Mutating a minibinder against formyltetrahydrofolate deformylase

The target is formyltetrahydrofolate deformylase from Gammaproteobacteria.

Target sequence: MQHEKNHFILKISCPATSGIVAAVASCLAGNGCYIGEMAQFDDEYSGTFFMRAVFRFNDGHDGDIQQLKTGFDVVAKDFAMQWELHDTRRPMRVLFVVRCAFC

Starting binder, our first template: PRIERIEVGGHTFDVVIEDDDEGNEYEVTVYDVSNDNEEVFSINISIKLGLTIEQILSRVKKIIKVMA

This is the structural model for those sequences.
Amino acid sequence: MQHEKNHFILKISCPATSGIVAAVASCLAGNGCYIGEMAQFDDEYSGTFFMRAVFRFNDGHDGDIQQLKTGFDVVAKDFAMQWELHDTRRPMRVLFVVRCAFC
Amino acid sequence: PRIERIEVGGHTFDVVIEDDDEGNEYEVTVYDVSNDNEEVFSINISIKLGLTIEQILSRVKKIIKVMA
């Protein structure tokens, strides 16, 4: 039987420096996460690094998300990151679907 | 401030380009028009680099593909 897995999207931006990808990946793996997708771009003109990671918990539960946020905040502070975390099972666009009811 | 509207991946974005308070950098802020004008990111680029608007927008599109 196929189980639905809760996926999260982590988006970050910070000053470009060595070790960012390793720190993010280590934090996610250390909190029992599987990274399914990762994209990044280093903008040399602004000196800013951008990254998006799509991941899930290995157990298929989302009970440790607060522990992950707490652990990631340490990484984020070390690299002066701006970051946000989205739960893909809780769409932010429910109102968009209602607005299309006009159609 | 200069405002450029662009399309990436079927979504519309407004790119706002303005000088900082000191006149040393462009502050480039990107809003997702398709997502209630939510700010996607902001960067600062040295004016001394002499980038054209087209060059700035090219970089912005690459960042959007990661962040939006």

Nothing here is measured in an experiment: all structures and binding effects are computational predictions.

Q: Binder I63, on the helix, rests against target F41, D43 and F50. Would you tell me whether I63→S tends to improve or spoil binding?

A: It is predicted to spoil it, and the template stays. The mutant cannot be placed reliably on the target. Small, polar serine probably leaves bare the aromatic surface that isoleucine covers.

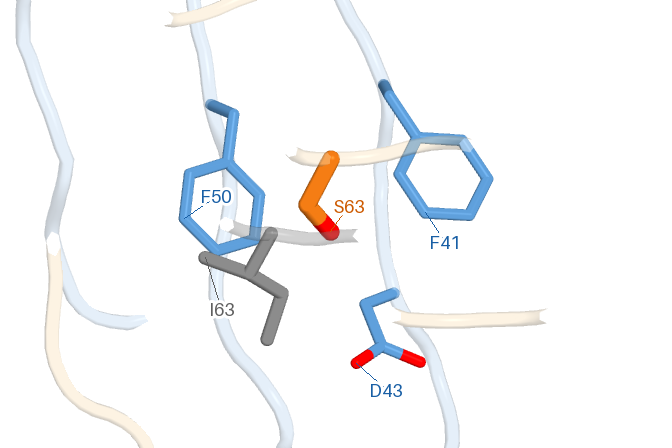
Binder I63→S beside target F41, D43 and F50, with the old side chain in gray, the new one in orange and target residues in blue. Throughout, dashed lines are the polar contacts of just the one model drawn; the text goes by what most predictions agree on, which may be fewer bonds.

Q: The binder has its own F41, on strand 4, lying against target F50. What do you predict F41→G does to complex formation?

A: Complex formation is predicted to be strongly disfavoured, and no dependable binding arrangement emerges. Glycine removes the contact between the two rings and may also make the strand floppier. We keep the template.

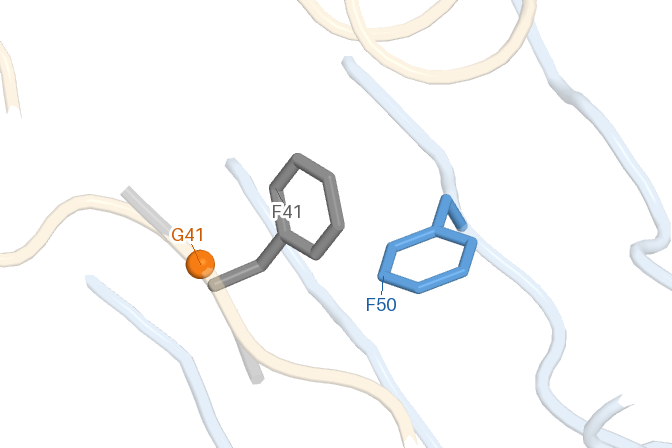
Binder F41→G, overlaid on the template's pose, with target F50.

Q: Binder I6, on strand 1, has no lasting target contact, while N44, on strand 4, grazes target S46. Could I6→V with N44→P cost the binder some of its grip?

A: Yes, the predicted grip loosens, so neither mutation is kept. The binder's placement becomes uncertain. Proline lacks the backbone hydrogen used in strand pairing, which makes it a suspect, but this pair cannot separate the two effects.

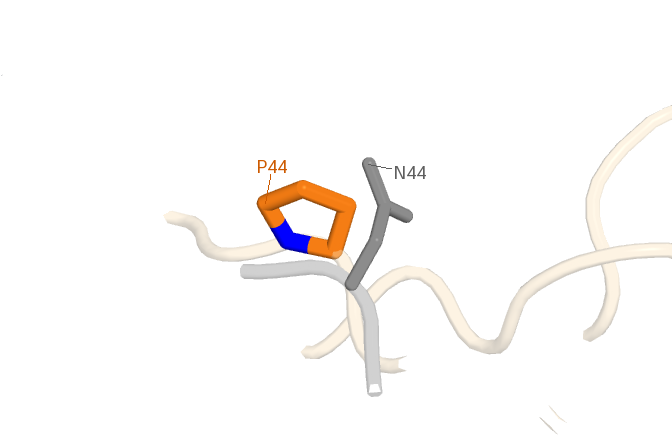
Binder N44→P, with no target residue near enough to be drawn.

Q: On the helix, binder R59 forms a salt bridge with target D43 and leans on target F41 and Y45. Is R59→E harmful or helpful?

A: Very harmful, the prediction says, and we discard it. No convincing complex is found. Reversing the charge probably turns attraction to target D43 into repulsion, in a stretch that also carries the acidic E44.

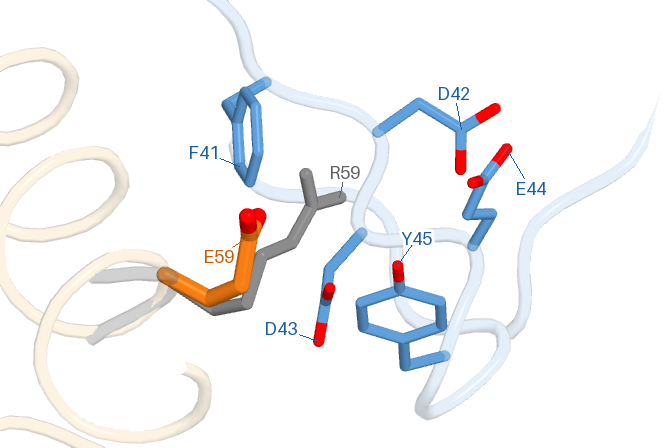
Binder R59→E, overlaid on the template's pose, with target F41, D43, E44 and Y45.

Q: Binder H11, on strand 2, makes no consistent contact with the target. What is your verdict on H11→R: a help, a hindrance, or neither?

A: Neither, really: predicted binding is about the same, and the template stands. Arginine finds no regular partner either, which probably explains the indifference.

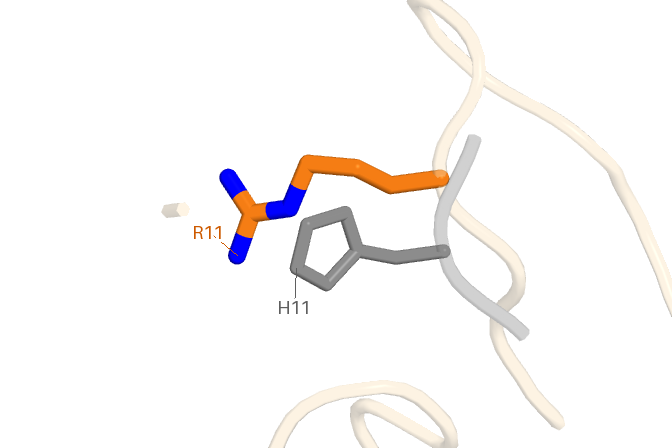
Binder H11→R, with no target residue within drawing range.

Q: A68, the binder's last residue, just brushes target K11. Would you classify binding after A68→W as increased, decreased, or unchanged?

A: Decreased, by prediction, so alanine stays. There is no trustworthy structure to inspect, though the bulky tryptophan may be hard to accommodate at this edge of the interface.

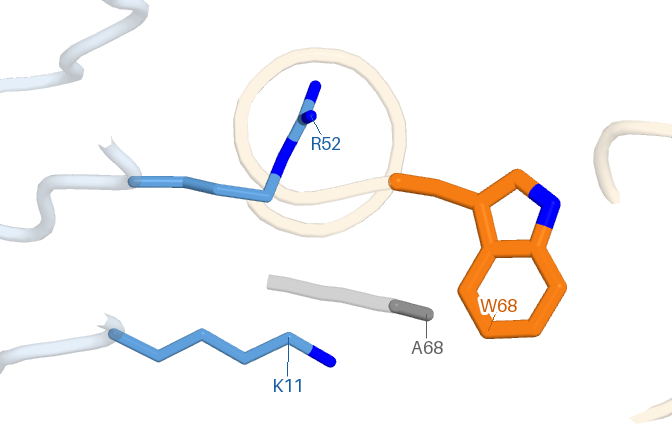
Binder A68→W, overlaid on the template's pose, with target K11 and R52.

Q: Return to binder R59, bridged to target D43 and touching target F41 and Y45. Can you tell me whether R59→I tends to improve or spoil binding?

A: It seems to do neither in the prediction, and the template keeps arginine. Isoleucine lies against target D43 and Y45, while binder I63 loses its contact with D43. The salt bridge thus looks dispensable, suggesting that glutamate's trouble comes from more than losing it.

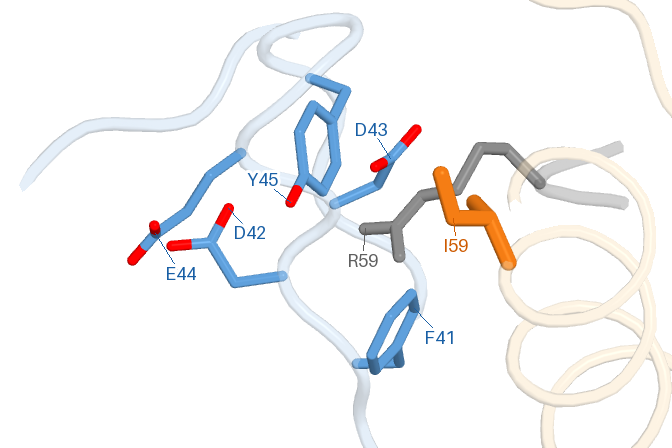
Binder R59→I among target F41, D43 and Y45.

Q: Binder T12, on strand 2, has no stable target contact, and L49, in a loop, sits against target Y45. What do you expect of complex formation after T12→I with L49→Y?

A: It is predicted to be favoured, and this mutant becomes the template. Binder Y49 keeps the contact with target Y45, and binder I45 now joins it, although binder V66 loses touch with target F41. Binder I12 still has no regular partner. An aromatic ring may suit the target's tyrosine better than leucine does, but neither mutation can be credited alone.

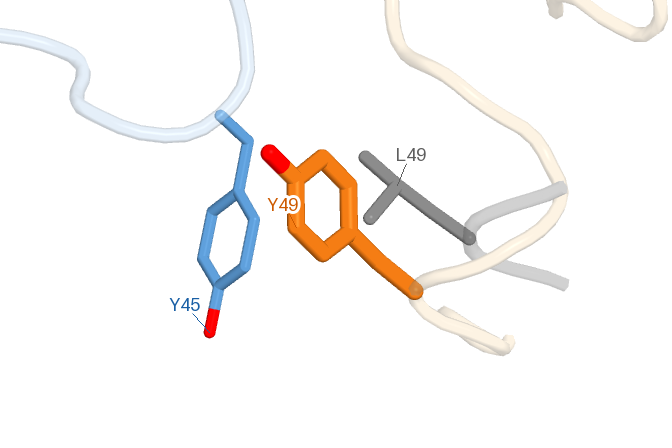
Binder L49→Y next to target Y45.

Q: In this template, binder N44 lightly touches target Y45 and S46. Could N44→P on its own cost the binder some grip?

A: Yes, the modelled grip loosens, and asparagine stays. Proline makes the same faint contacts, so these do not explain the loss. The likelier cause lies in the backbone, where proline may disturb strand 4.

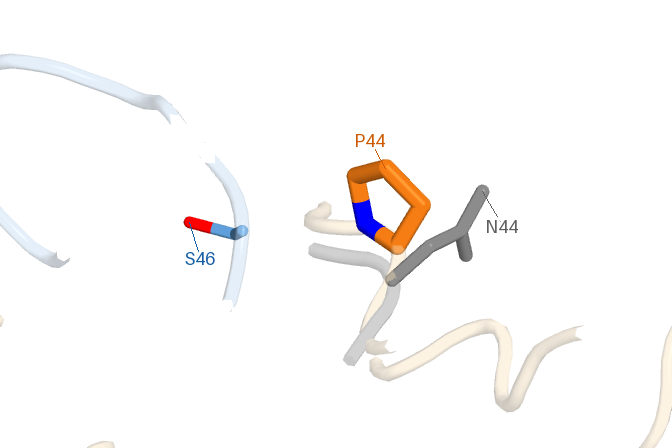
Binder N44→P near target S46.

Q: Binder L51 is another loop residue nestled against target Y45. Is L51→A harmful or helpful?

A: Harmful, going by the prediction, so we retain leucine. Alanine still reaches target Y45, but a lone methyl group presumably buries less of the ring. A contact can persist and yet contribute less.

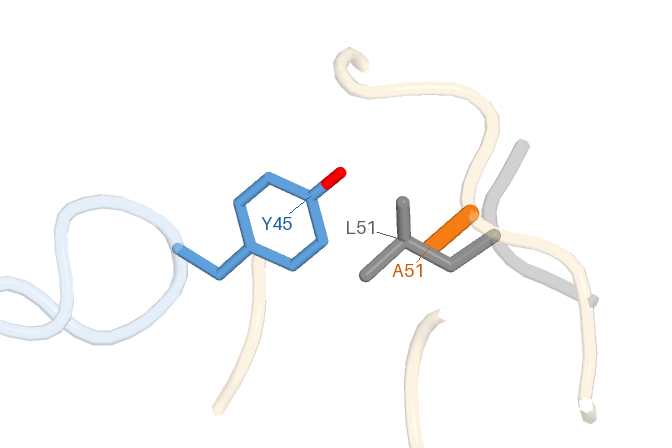
Binder L51→A beside target Y45.

Q: Binder R59 currently pairs with target D43 and rests on target Y45. May I have your verdict on R59→S: a help, a hindrance, or neither?

A: A help to predicted binding, and S59 enters the template. Serine only skims target F41, D43 and Y45, and the salt bridge is gone, so the contacts offer no obvious reason. Perhaps a small, uncharged residue lets the helix settle without the cost of confining a long, flexible side chain.

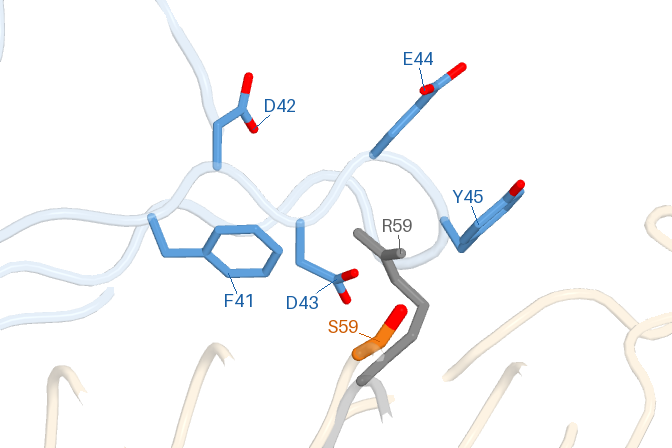
Binder R59→S among target F41, D43 and Y45.

Q: Binder Y26, on strand 3, has no persistent target contact, while S59 skims target F41, D43 and Y45. With Y26→H and S59→E, is binding increased, decreased, or unchanged?

A: Greatly decreased, as computed, and both are dropped. The mutant has no well-defined position on the target. Repulsion from target D43 would fit the earlier result with R59→E, although Y26→H may add damage of its own.

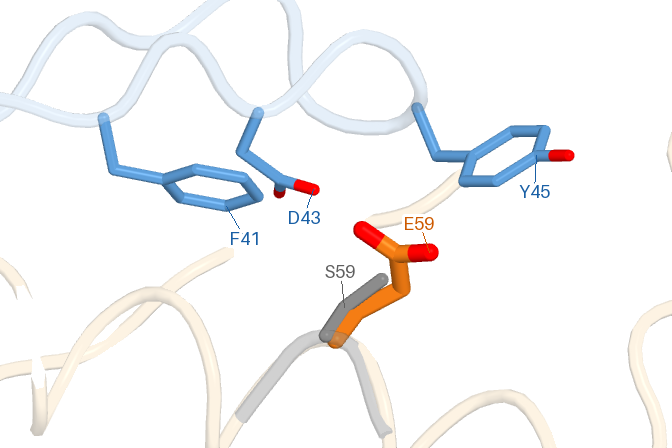
Binder S59→E, overlaid on the template's pose, with target F41, D43 and Y45.

Q: Binder N44 grazes target Y45 and S46, and I53, on the helix, has no regular target partner. Would you say that N44→P with I53→V tends to improve or spoil binding?

A: It is expected to spoil it, leaving the template as it is. Contacts at both positions are unchanged and give no explanation. Proline alone already lowers predicted binding, so it may well be responsible, and the valine does not rescue it.

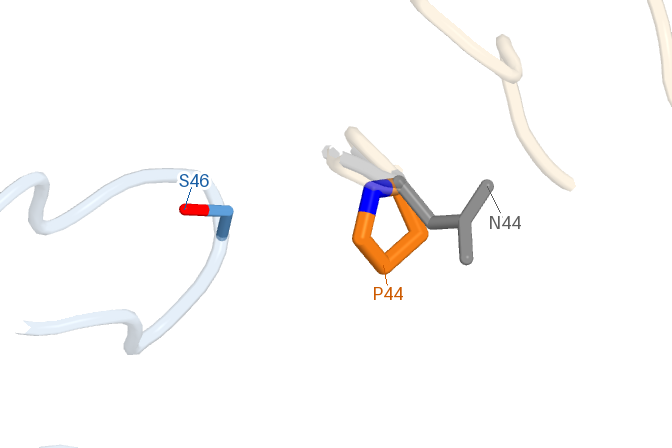
Binder N44→P alongside target S46.

Q: Binder I63 still fits against target F41, D43 and F50. Can you predict the effect of I63→W on complex formation?

A: Formation is predicted to be heavily disfavoured, with no reliable docking, and isoleucine stays. Since both smaller serine and larger tryptophan fare poorly, this spot probably needs a hydrophobic side chain of just about isoleucine's size.

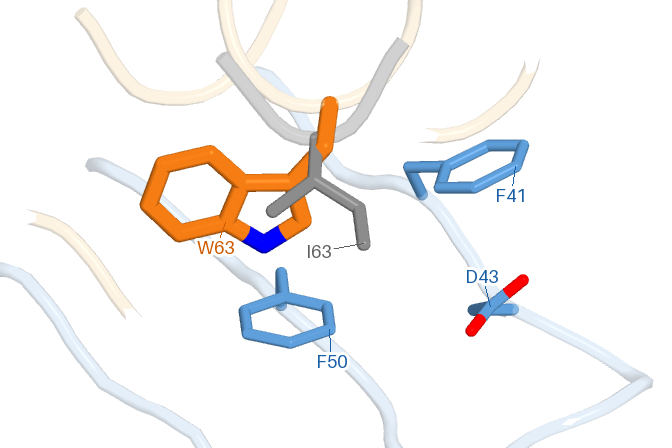
Binder I63→W, overlaid on the template's pose, with target F41, D43 and F50.

Q: Binder I43, on strand 4, contacts target S46 and F50, while K62, on the helix, lies along target F41. Could I43→M with K62→G cost the binder some of its hold?

A: Yes, the predicted hold loosens sharply, and we keep neither. The bound arrangement is unclear. Methionine gives up the branching that suits a strand, while glycine removes lysine's hydrocarbon stem and tends to destabilise a helix. Either or both could be responsible.

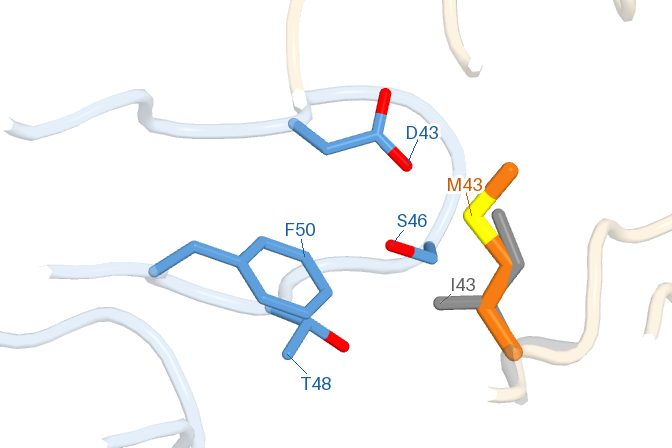
Binder I43→M, overlaid on the template's pose, with target D43, S46, T48 and F50.

Q: Binder E38, on strand 4, makes no sustained contact with the target. Is E38→R harmful or helpful?

A: Helpful, according to the prediction, and this mutant is the new template. R38 forms a salt bridge with target E84, and binder M67 gains a contact with target I12. The arginine also comes near the positive target R99, but the new attraction seems to outweigh that repulsion.

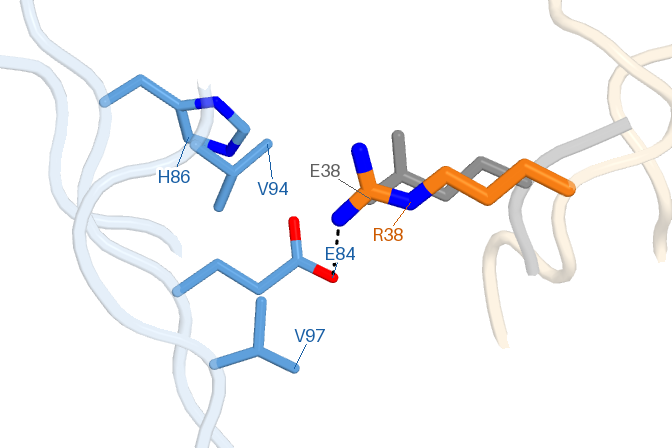
Binder E38→R with target E84, H86, V94 and V97.

Q: Binder V66, late in the helix, tucks against target Q40, F50 and M51 and makes a backbone hydrogen bond to target R52. Your verdict on V66→A: help, hindrance, or neither?

A: A major hindrance to predicted binding, so valine stays. No credible complex emerges. Alanine could offer the same backbone bond and generally suits helices, so the loss probably reflects the missing bulk of valine's branched side chain.

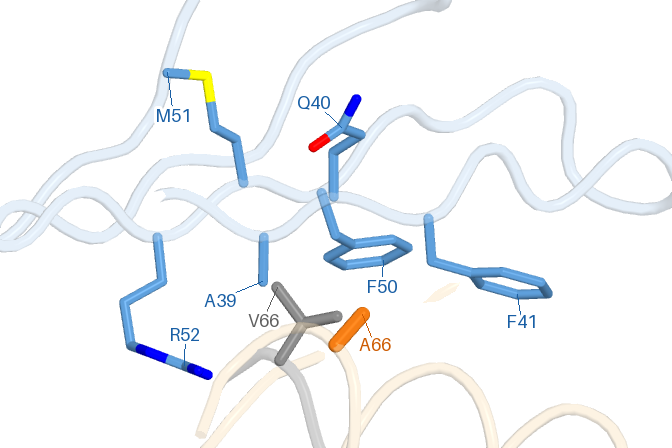
Binder V66→A, overlaid on the template's pose, with target Q40, F50, M51 and R52.

Q: With R38 and S59 in the template, binder N44 still just brushes target Y45 and S46. How would you classify binding after N44→P here: increased, decreased, or unchanged?

A: Decreased in the prediction, and the template is unaltered. Proline keeps those light contacts, but neighbouring binder I45 loses its contact with target Y45. That fits the idea that proline distorts the strand.

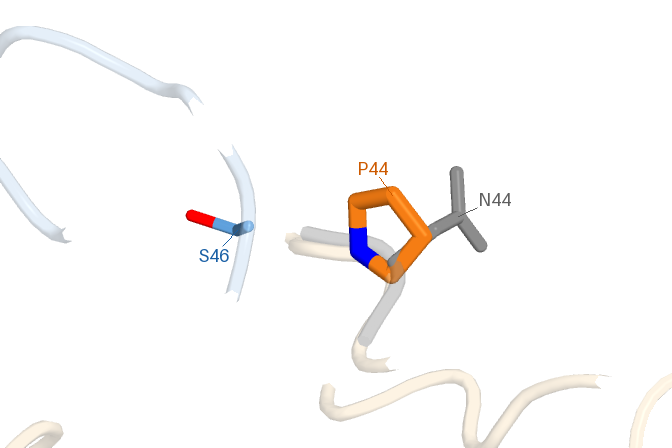
Binder N44→P shown with target S46.

Q: Binder N24, in a loop, has no settled target contact, and S59 lightly meets target F41, D43 and Y45. Could you tell me whether N24→R with S59→Q tends to improve or spoil binding?

A: It is predicted to spoil it badly, and neither is kept. The binder is modelled in a different placement, where Q59 lies against target Y34 and I35 and hydrogen bonds to the backbone of I35. Binder R24 remains unpartnered. The new contacts apparently cannot replace the original fit, though we cannot say which mutation drives the move.

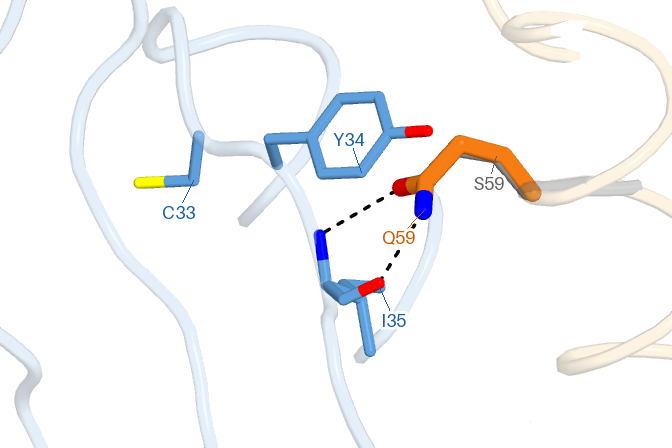
Binder S59→Q, with the template overlaid on the new pose, near target C33, Y34 and I35.

The best design is the template carrying T12→I, E38→R, L49→Y and R59→S. Its predicted binding is far better than that of the starting binder, and its interface is modelled with confidence.

Final sequence: PRIERIEVGGHIFDVVIEDDDEGNEYEVTVYDVSNDNREVFSINISIKYGLTIEQILSSVKKIIKVMA

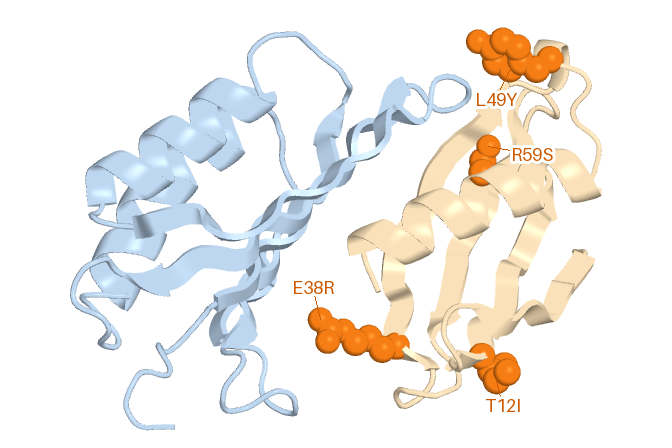
The whole final complex, with the target in pale blue, the binder in pale orange and the side chains that differ from the start as orange spheres.

What this target wants, as far as the predictions go, is well-fitted hydrophobic cover for its aromatic F41, Y45 and F50. Binder F41, I43, I63, V66 and M67 gather around target F50, while binder K62 and I63 cover target F41. The predictions favour keeping the ring at binder position 41 and branched, medium-sized hydrophobic residues at 63 and 66. The case for binder I43 and K62 rests on their joint mutation. Around target Y45, the favoured binder residues are I45, a full-sized leucine at 51 and tyrosine at 49, whose benefit is seen only together with T12→I.

Beside this core, the predictions favour small, neutral serine at binder position 59 and arginine at 38, within reach of target E84. They argue against negative charge at binder position 59, proline at 44, tryptophan at 63 or 68, and trimming the side chains at 41, 51, 63 or 66.